# Reading a Helical Binder's Interface on a Response Regulator Domain

The most distinctive feature of this site is an exposed phenylalanine, a greasy aromatic ring on the surface of a helix. Around it lie other hydrophobic side chains, two acidic residues and, on a nearby loop, a lysine. The target is a response regulatory domain-containing protein from an Acidobacteriota bacterium. The binder is a 68-residue minibinder whose two helices, helix 1 and helix 2, both face the site.

Every structure and binding effect described here is computed; none has been measured at the bench.

Target sequence: MPRKILVVEDNDMNMQLVEFLLEEGGYDIVKAASGEEALAITREGETAPDLILMDIHLPGMDGLSVVREMKTNERTRRIPILALTAHAMRGDKDRFLEAGCDGYISKPIDVKTFISSIEQYLA

Starting binder sequence: MSKEEEEEEEEEIYEMMRRILSLIRILKEIAKRAKSEEEKIIIQELEDALAEILIILVEYRAERRRRQ

Co-folded model of the target and the binder:
Amino acid sequence: MPRKILVVEDNDMNMQLVEFLLEEGGYDIVKAASGEEALAITREGETAPDLILMDIHLPGMDGLSVVREMKTNERTRRIPILALTAHAMRGDKDRFLEAGCDGYISKPIDVKTFISSIEQYLA
Amino acid sequence: MSKEEEEEEEEEIYEMMRRILSLIRILKEIAKRAKSEEEKIIIQELEDALAEILIILVEYRAERRRRQ
Repeated sequence: MPRKILVVEDNDMNMQLVEFLLEEGGYDIVKAASGEEALAITREGETAPDLILMDIHLPGMDGLSVVREMKTNERTRRIPILALTAHAMRGDKDRFLEAGCDGYISKPIDVKTFISSIEQYLA
Repeated sequence: MSKEEEEEEEEEIYEMMRRILSLIRILKEIAKRAKSEEEKIIIQELEDALAEILIILVEYRAERRRRQ
């Protein structure tokens, strides 16, 4: 069965690009347009995703707060979470790690390296 | 344009995106065997150009959906 990736992103263009790249990389995708939707999916899903891509700059609920909640939940705490973010500054990396992110991927997404970046966390 | 024609055009754009991504993957494999700095530069320029075209197609596809 293909690996399953939960993508949390509210921007339609970004979601379409990520979906395209992941599908062509051989992954199944579950989409969430908000942090609230992402939490609901992880609580009610038949199977847990193998990795979560989390846009931390979501409107409404703070993306890092979503990460913290997922890392305290027994169903999701072991799932790798990658922050999907604009250019990460020095202080931003510390905040991602403190919240529980396992890594990050910078925006704009580099179509040449995106899949290989994710594969590092799917061992 | 009919709904069926719009769906066919969407599929054609998607297939172009797949072909471009496939070419990028092929270029990455060729780059692993590049022997000269000149070859590496040429391959990188091709990858970058194809990546830019891919992004343009994604943007075009997204804009069409918003207008519908």

The phenylalanine is target F20. In the starting model, binder Y14, M17, R18, L21 and L54 surround it. Each replacement below is made on the template, meaning the best design so far, and is kept only if the design is predicted to improve. Try to guess each outcome before reading the result.

## Around F20

Trial 1. The starting design is the template. What happens when binder L54, on helix 2, is changed by L54->G?

Result: the predicted effect is strongly negative, and the template stays as it is. L54 rests against target F20 and V111. With glycine there, the model no longer places the binder reliably. The likely reason is size: glycine has no side chain to cover these two hydrophobic residues.

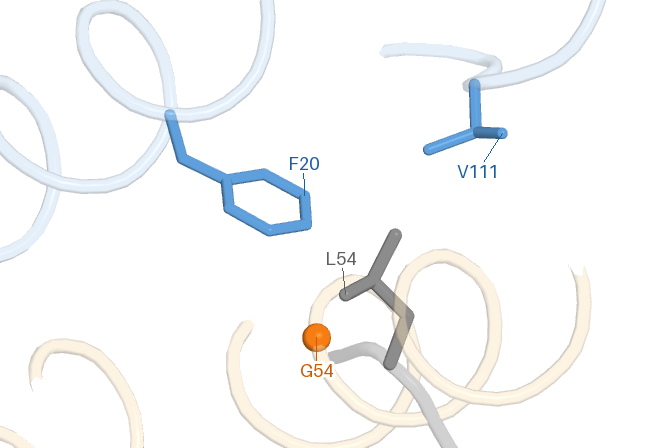
Close-up of L54->G with target F20 and V111; the old side chain is gray, the new one orange and the target's residues blue. Only one of the repeated predictions is pictured each time, with dashes for its possible hydrogen bonds; some don't hold up in repeat predictions, and the text doesn't count them.

Trial 2. On helix 1, what does Y14->F do?

Result: the predicted effect is close to neutral, so the template is unchanged. Y14 lies against target F20 and hydrogen-bonds to target E23. F14 keeps the first contact but, lacking the hydroxyl, loses the second. Binder A62 also loses its contact with target M13. The aromatic ring probably matters more here than the hydrogen bond.

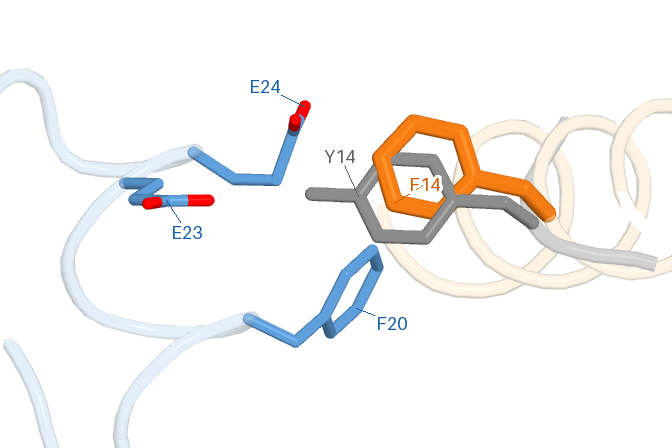
Close-up of Y14->F with target F20, E23 and E24.

## The Q16 Edge

Trial 3. Near the end of helix 2, what does R65->F do?

Result: the predicted effect is again about neutral, and the template stands. R65 makes only a marginal contact with target Q16, and F65 makes no lasting contact with the target at all. Little is lost because, it seems, little was there.

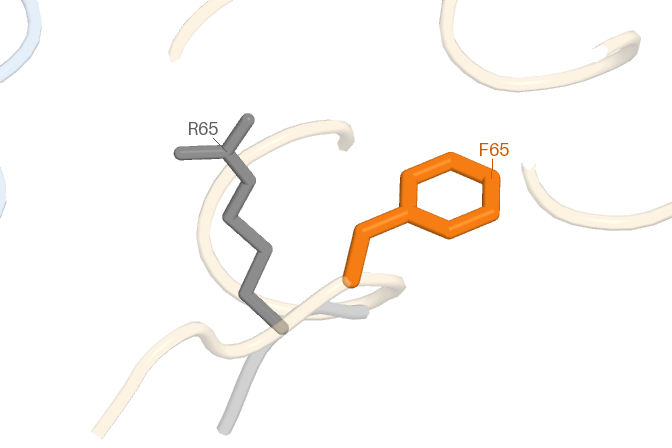
Close-up of R65->F, with the old binder laid onto the new pose and no target residue near enough to be drawn.

Trial 4. One helical turn earlier, what does R61->Y do?

Result: the predicted effect is positive, and the design with Y61 becomes the template. R61 hydrogen-bonds to target Q16; Y61 instead lies against the same residue. Nearby, binder A62 shifts its contact from target M13 to Q16. A plausible reason is that the broad tyrosine ring covers the Q16 side chain better than arginine does.

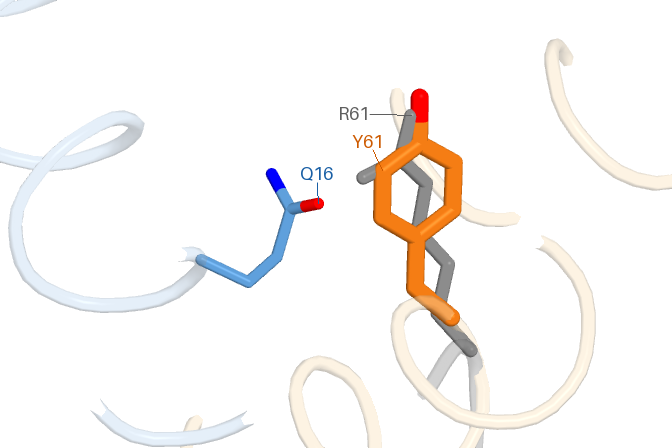
Close-up of R61->Y with target Q16.

Trial 5. Position 65 comes up again, now beside Y61. What does R65->S do?

Result: this time the predicted effect is negative, though not drastically so, and the template is retained. In this template R65 hydrogen-bonds to target Q16, and the much shorter S65 has no steady contact with the target. Losing that bond probably accounts for the drop. The same arginine had less to lose in Trial 3, before Y61 was present.

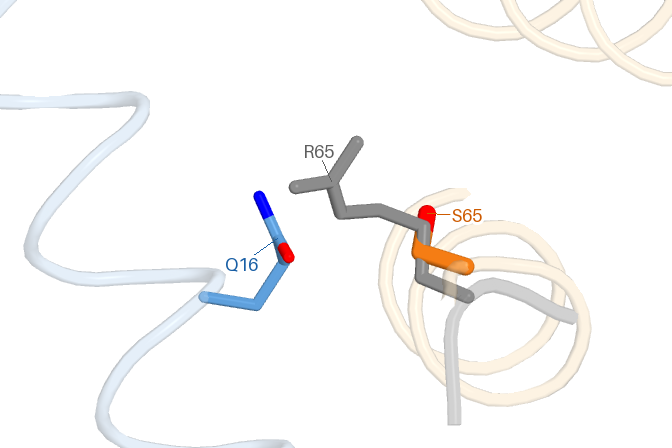
Close-up of R65->S with target Q16.

## From K112 across to M13 and E24

Trial 6. Two replacements on helix 2 come together: E47->D and A51->K. What is their joint effect?

Result: the predicted effect is strongly negative, and neither replacement is kept. In the template, E47 only grazes target K112, and A51 only grazes target V111. The changed design has no dependable predicted pose. One possible reason is that K51 brings a positive charge close to the positive K112, but the pair was tested together, so the blame cannot be divided.

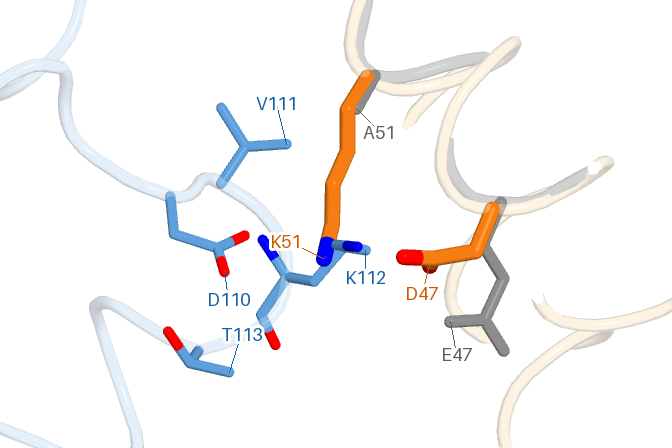
Close-up of E47->D and A51->K, laid onto the earlier design's pose, with target D110, V111, K112 and T113.

Trial 7. What does A62->V do, next to Y61 on helix 2?

Result: the predicted effect is positive, and V62 joins Y61 in the new template. A62 touches target Q16 alone, whereas V62 reaches both Q16 and M13. Valine is larger than alanine and equally nonpolar, which probably lets it cover more of this patch.

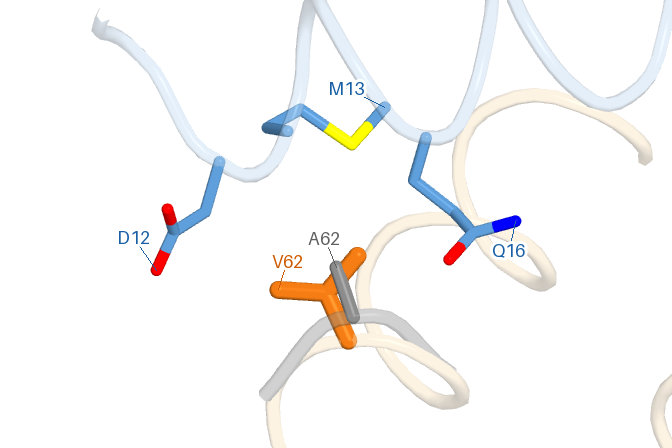
Close-up of A62->V with target D12, M13 and Q16.

Trial 8. On helix 1, what does R18->A do?

Result: the predicted effect is strongly negative, so R18 remains in the template. R18 lies along target F20 and E24 and forms a salt bridge with E24. With alanine, the binder cannot be placed with confidence. Alanine has no charge to pair with the acidic E24, which is the likeliest cause.

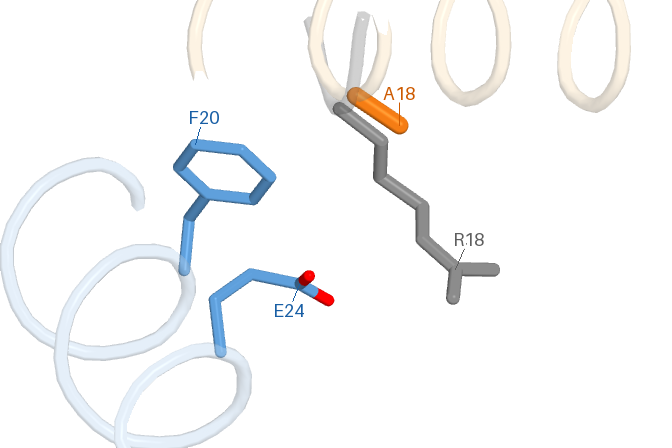
Close-up of R18->A, laid onto the earlier design's pose, with target F20 and E24.

Trial 9. Position 47 returns, this time alone. What does E47->H do?

Result: the predicted effect is strongly negative, and E47 is kept. The binder settles in a different pose, where H47 touches target E24 and hydrogen-bonds to it instead of sitting near K112. The new contact evidently does not make up for the old arrangement. Losing a negative charge near K112 may contribute, but the changed pose makes a side-by-side comparison uncertain.

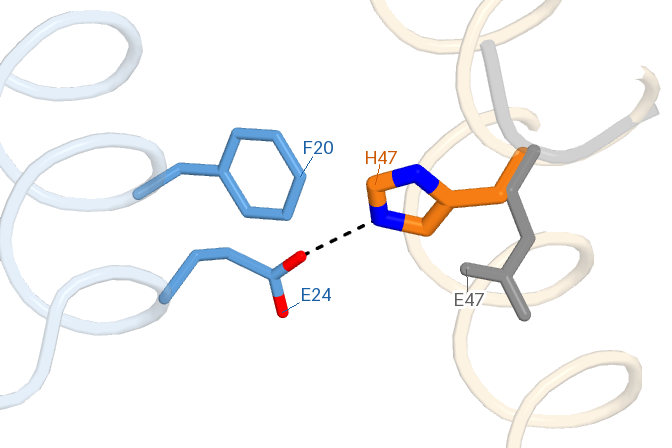
Close-up of E47->H, with the old binder laid onto the new pose, and target F20 and E24.

## The First Half of Binder Helix 2

Trial 10. What does E39->D do, near the start of helix 2?

Result: the predicted effect is roughly nil, and the template does not change. Neither E39 nor D39 keeps a steady contact with the target. The replacement also preserves the negative charge, so a flat result is unsurprising.

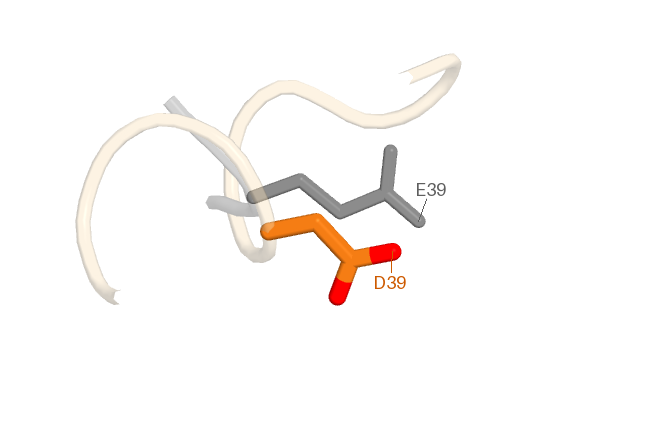
Close-up of E39->D, with no target residue near enough to be drawn.

Trial 11. Two residues along, what does I41->V do?

Result: the predicted effect is indistinguishable from zero, and I41 stays. Here too, neither side chain has a steady contact with the target. Isoleucine and valine are both nonpolar and similar in shape, so little is likely to change within the binder either.

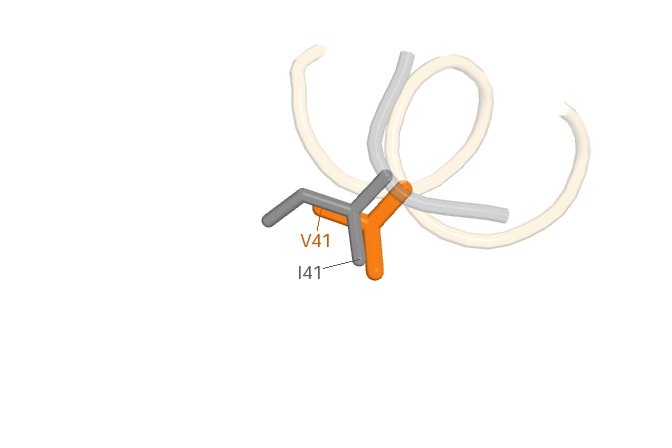
Close-up of I41->V, with no target residue near enough to be drawn.

Trial 12. What does D48->H do?

Result: the predicted effect is strongly negative, and D48 is retained. D48 forms a salt bridge with target K112. Once histidine replaces it, the model offers no trustworthy pose. Histidine lacks the negative charge that pairs with lysine, and this probably explains the loss.

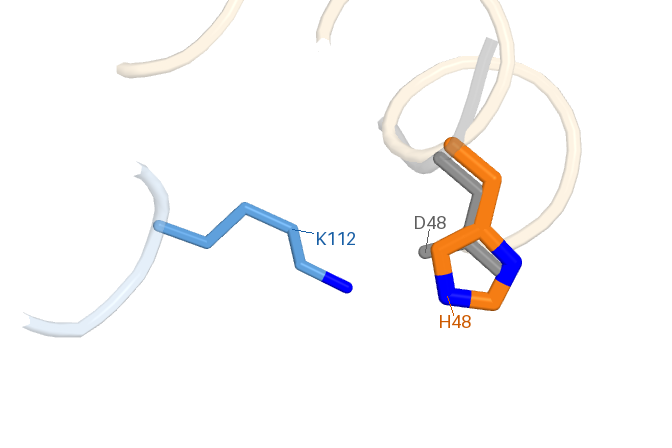
Close-up of D48->H, laid onto the earlier design's pose, with target K112.

Trial 13. At the neighboring position, what does E47->V do?

Result: the predicted effect is strongly negative once more, and the template holds. V47 actually lies more firmly against target K112 than E47 does, yet binder V58 and Y61 both lose their contacts with target Q16. An uncharged side chain is probably a poor partner for lysine, even when it touches it.

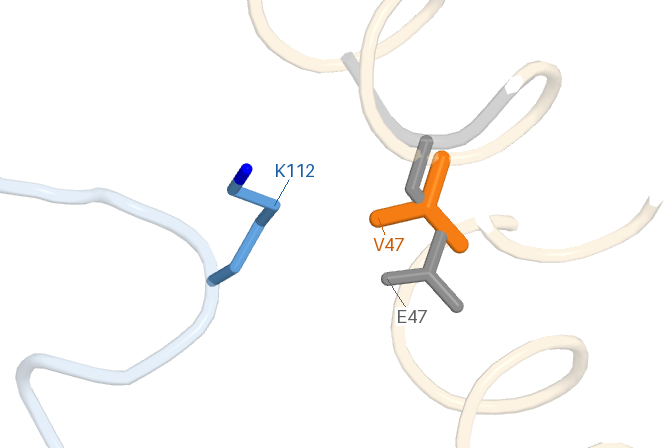
Close-up of E47->V with target K112.

## L17, F20 and E24

Trial 14. Farther along helix 2, what does I55->S do?

Result: the predicted effect is strongly negative, so I55 stays. I55 sits against target L17; S55 loses that contact and only brushes target M13. Serine is smaller and polar, a poor match for a leucine surface.

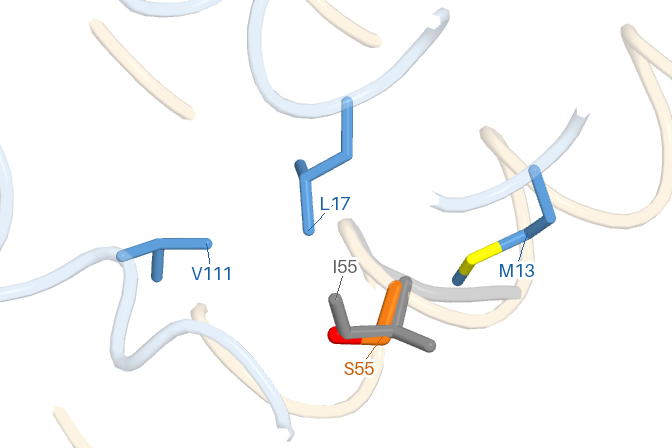
Close-up of I55->S with target M13, L17 and V111.

Trial 15. Two replacements arrive together on helix 2: I55->W and V58->E. What do they do as a pair?

Result: the predicted effect is strongly negative, and both are dropped. I55 covers target L17, while V58 touches target M13, Q16 and L17. The pair leaves no reliable pose. Bulky tryptophan may not fit, and charged glutamate suits a largely nonpolar patch badly, but this trial cannot say which does the harm.

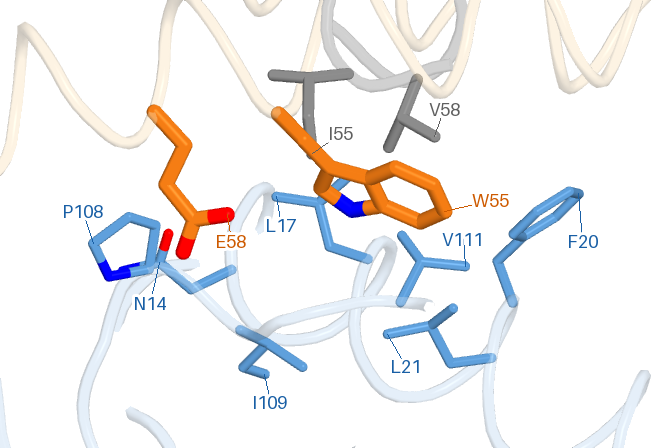
Close-up of I55->W and V58->E with target N14, L17, F20, L21, P108, I109 and V111.

Trial 16. Back on helix 1, what does R18->M do?

Result: the predicted effect is strongly negative, and R18 is kept. As with alanine, no dependable pose emerges. Methionine is long and nonpolar, so length alone does not seem to be enough; the charge facing target E24 is the feature both failed replacements lack.

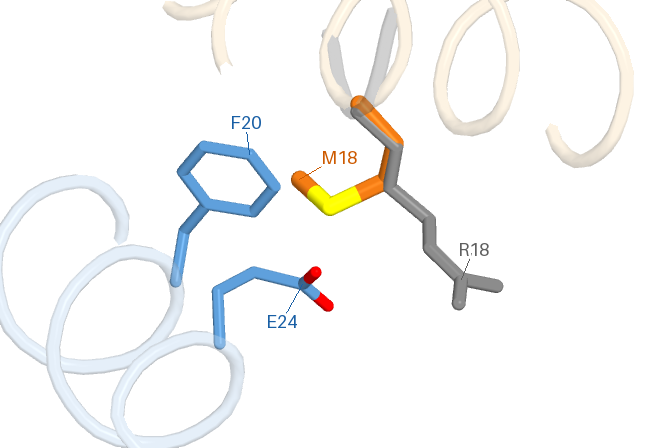
Close-up of R18->M, laid onto the earlier design's pose, with target F20 and E24.

## K112 and M13

Trial 17. Two replacements are made together: K28->M on helix 1 and I43->Y on helix 2. What is the result?

Result: the predicted effect is positive, and both enter the template. K28 hydrogen-bonds to the backbone of target K112, whereas M28 lies against that residue. Y43, like I43, has no steady contact with the target. Binder E47 now rests against K112 and forms a salt bridge with it. Removing a positive charge beside K112 may help, but the gain belongs to the pair.

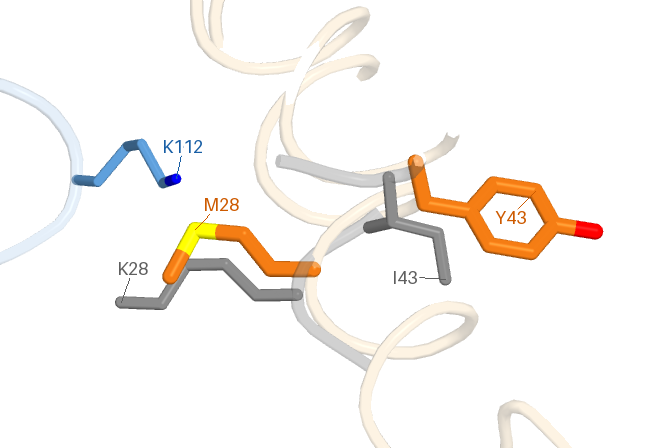
Close-up of K28->M and I43->Y with target K112.

Trial 18. What does E59->A do on helix 2?

Result: the predicted effect is negligible, and E59 remains. Both E59 and A59 lie against target M13. The acid group appears to add little at this spot, where the contact survives without it.

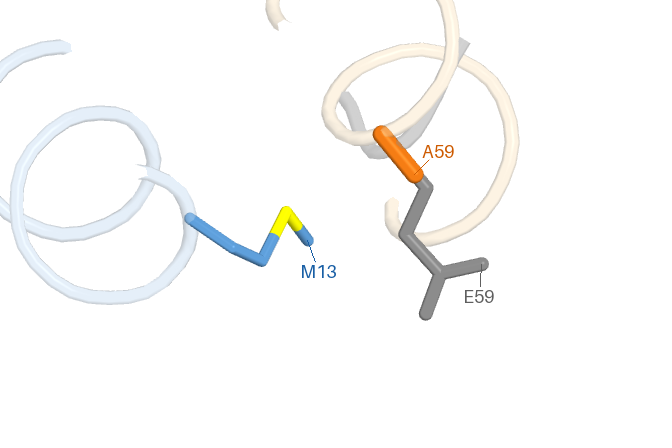
Close-up of E59->A with target M13.

## The Whole Interface

The best design is the template from Trial 17, carrying K28->M, I43->Y, R61->Y and A62->V. Its predicted improvement over the starting design is large, and its modelled interface is confident. It also shows a salt bridge between binder R66 and target D12, which no single trial explains.

Final binder sequence: MSKEEEEEEEEEIYEMMRRILSLIRILMEIAKRAKSEEEKIIYQELEDALAEILIILVEYYVERRRRQ

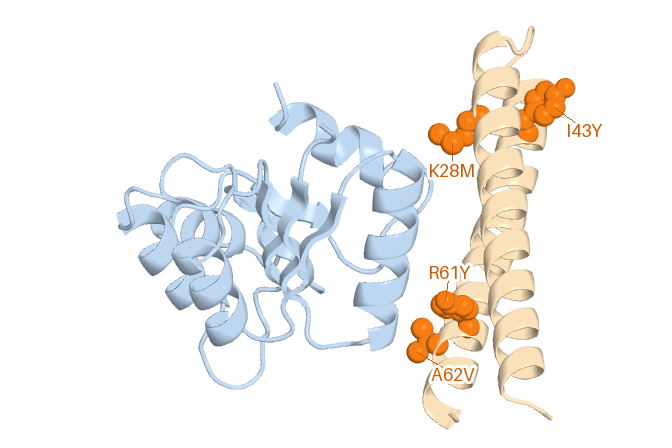
The whole final complex, with the target pale blue, the binder pale orange, and the side chains that differ from the start shown as orange spheres.

## What This Target Wants from a Binder

The predictions favor a nonpolar center with charges matched around it. Near target F20, keep a substantial nonpolar side chain at position 54 and an aromatic one at 14, where the tyrosine hydroxyl seems optional. Over L17, keep isoleucine at 55: serine fails there, and tryptophan fails alongside V58->E.

Charge matters at the edges. Position 18 needs arginine's positive charge facing E24, since neither alanine nor methionine replaces it. Position 48 needs a negative charge facing K112. Glutamate is also the best choice tried at 47, although the aspartate version was tested only with A51->K.

Toward Q16 and M13, tyrosine at 61 and valine at 62 are favored, and arginine at 65 is worth keeping once Y61 is present. At 59, glutamate and alanine do equally well. Methionine at 28 looks promising beside K112, but its share of the gain is not separated from that of I43->Y.

Above all, avoid shrinking the nonpolar contacts at 54 and 55, or removing the charges at 18 and 48.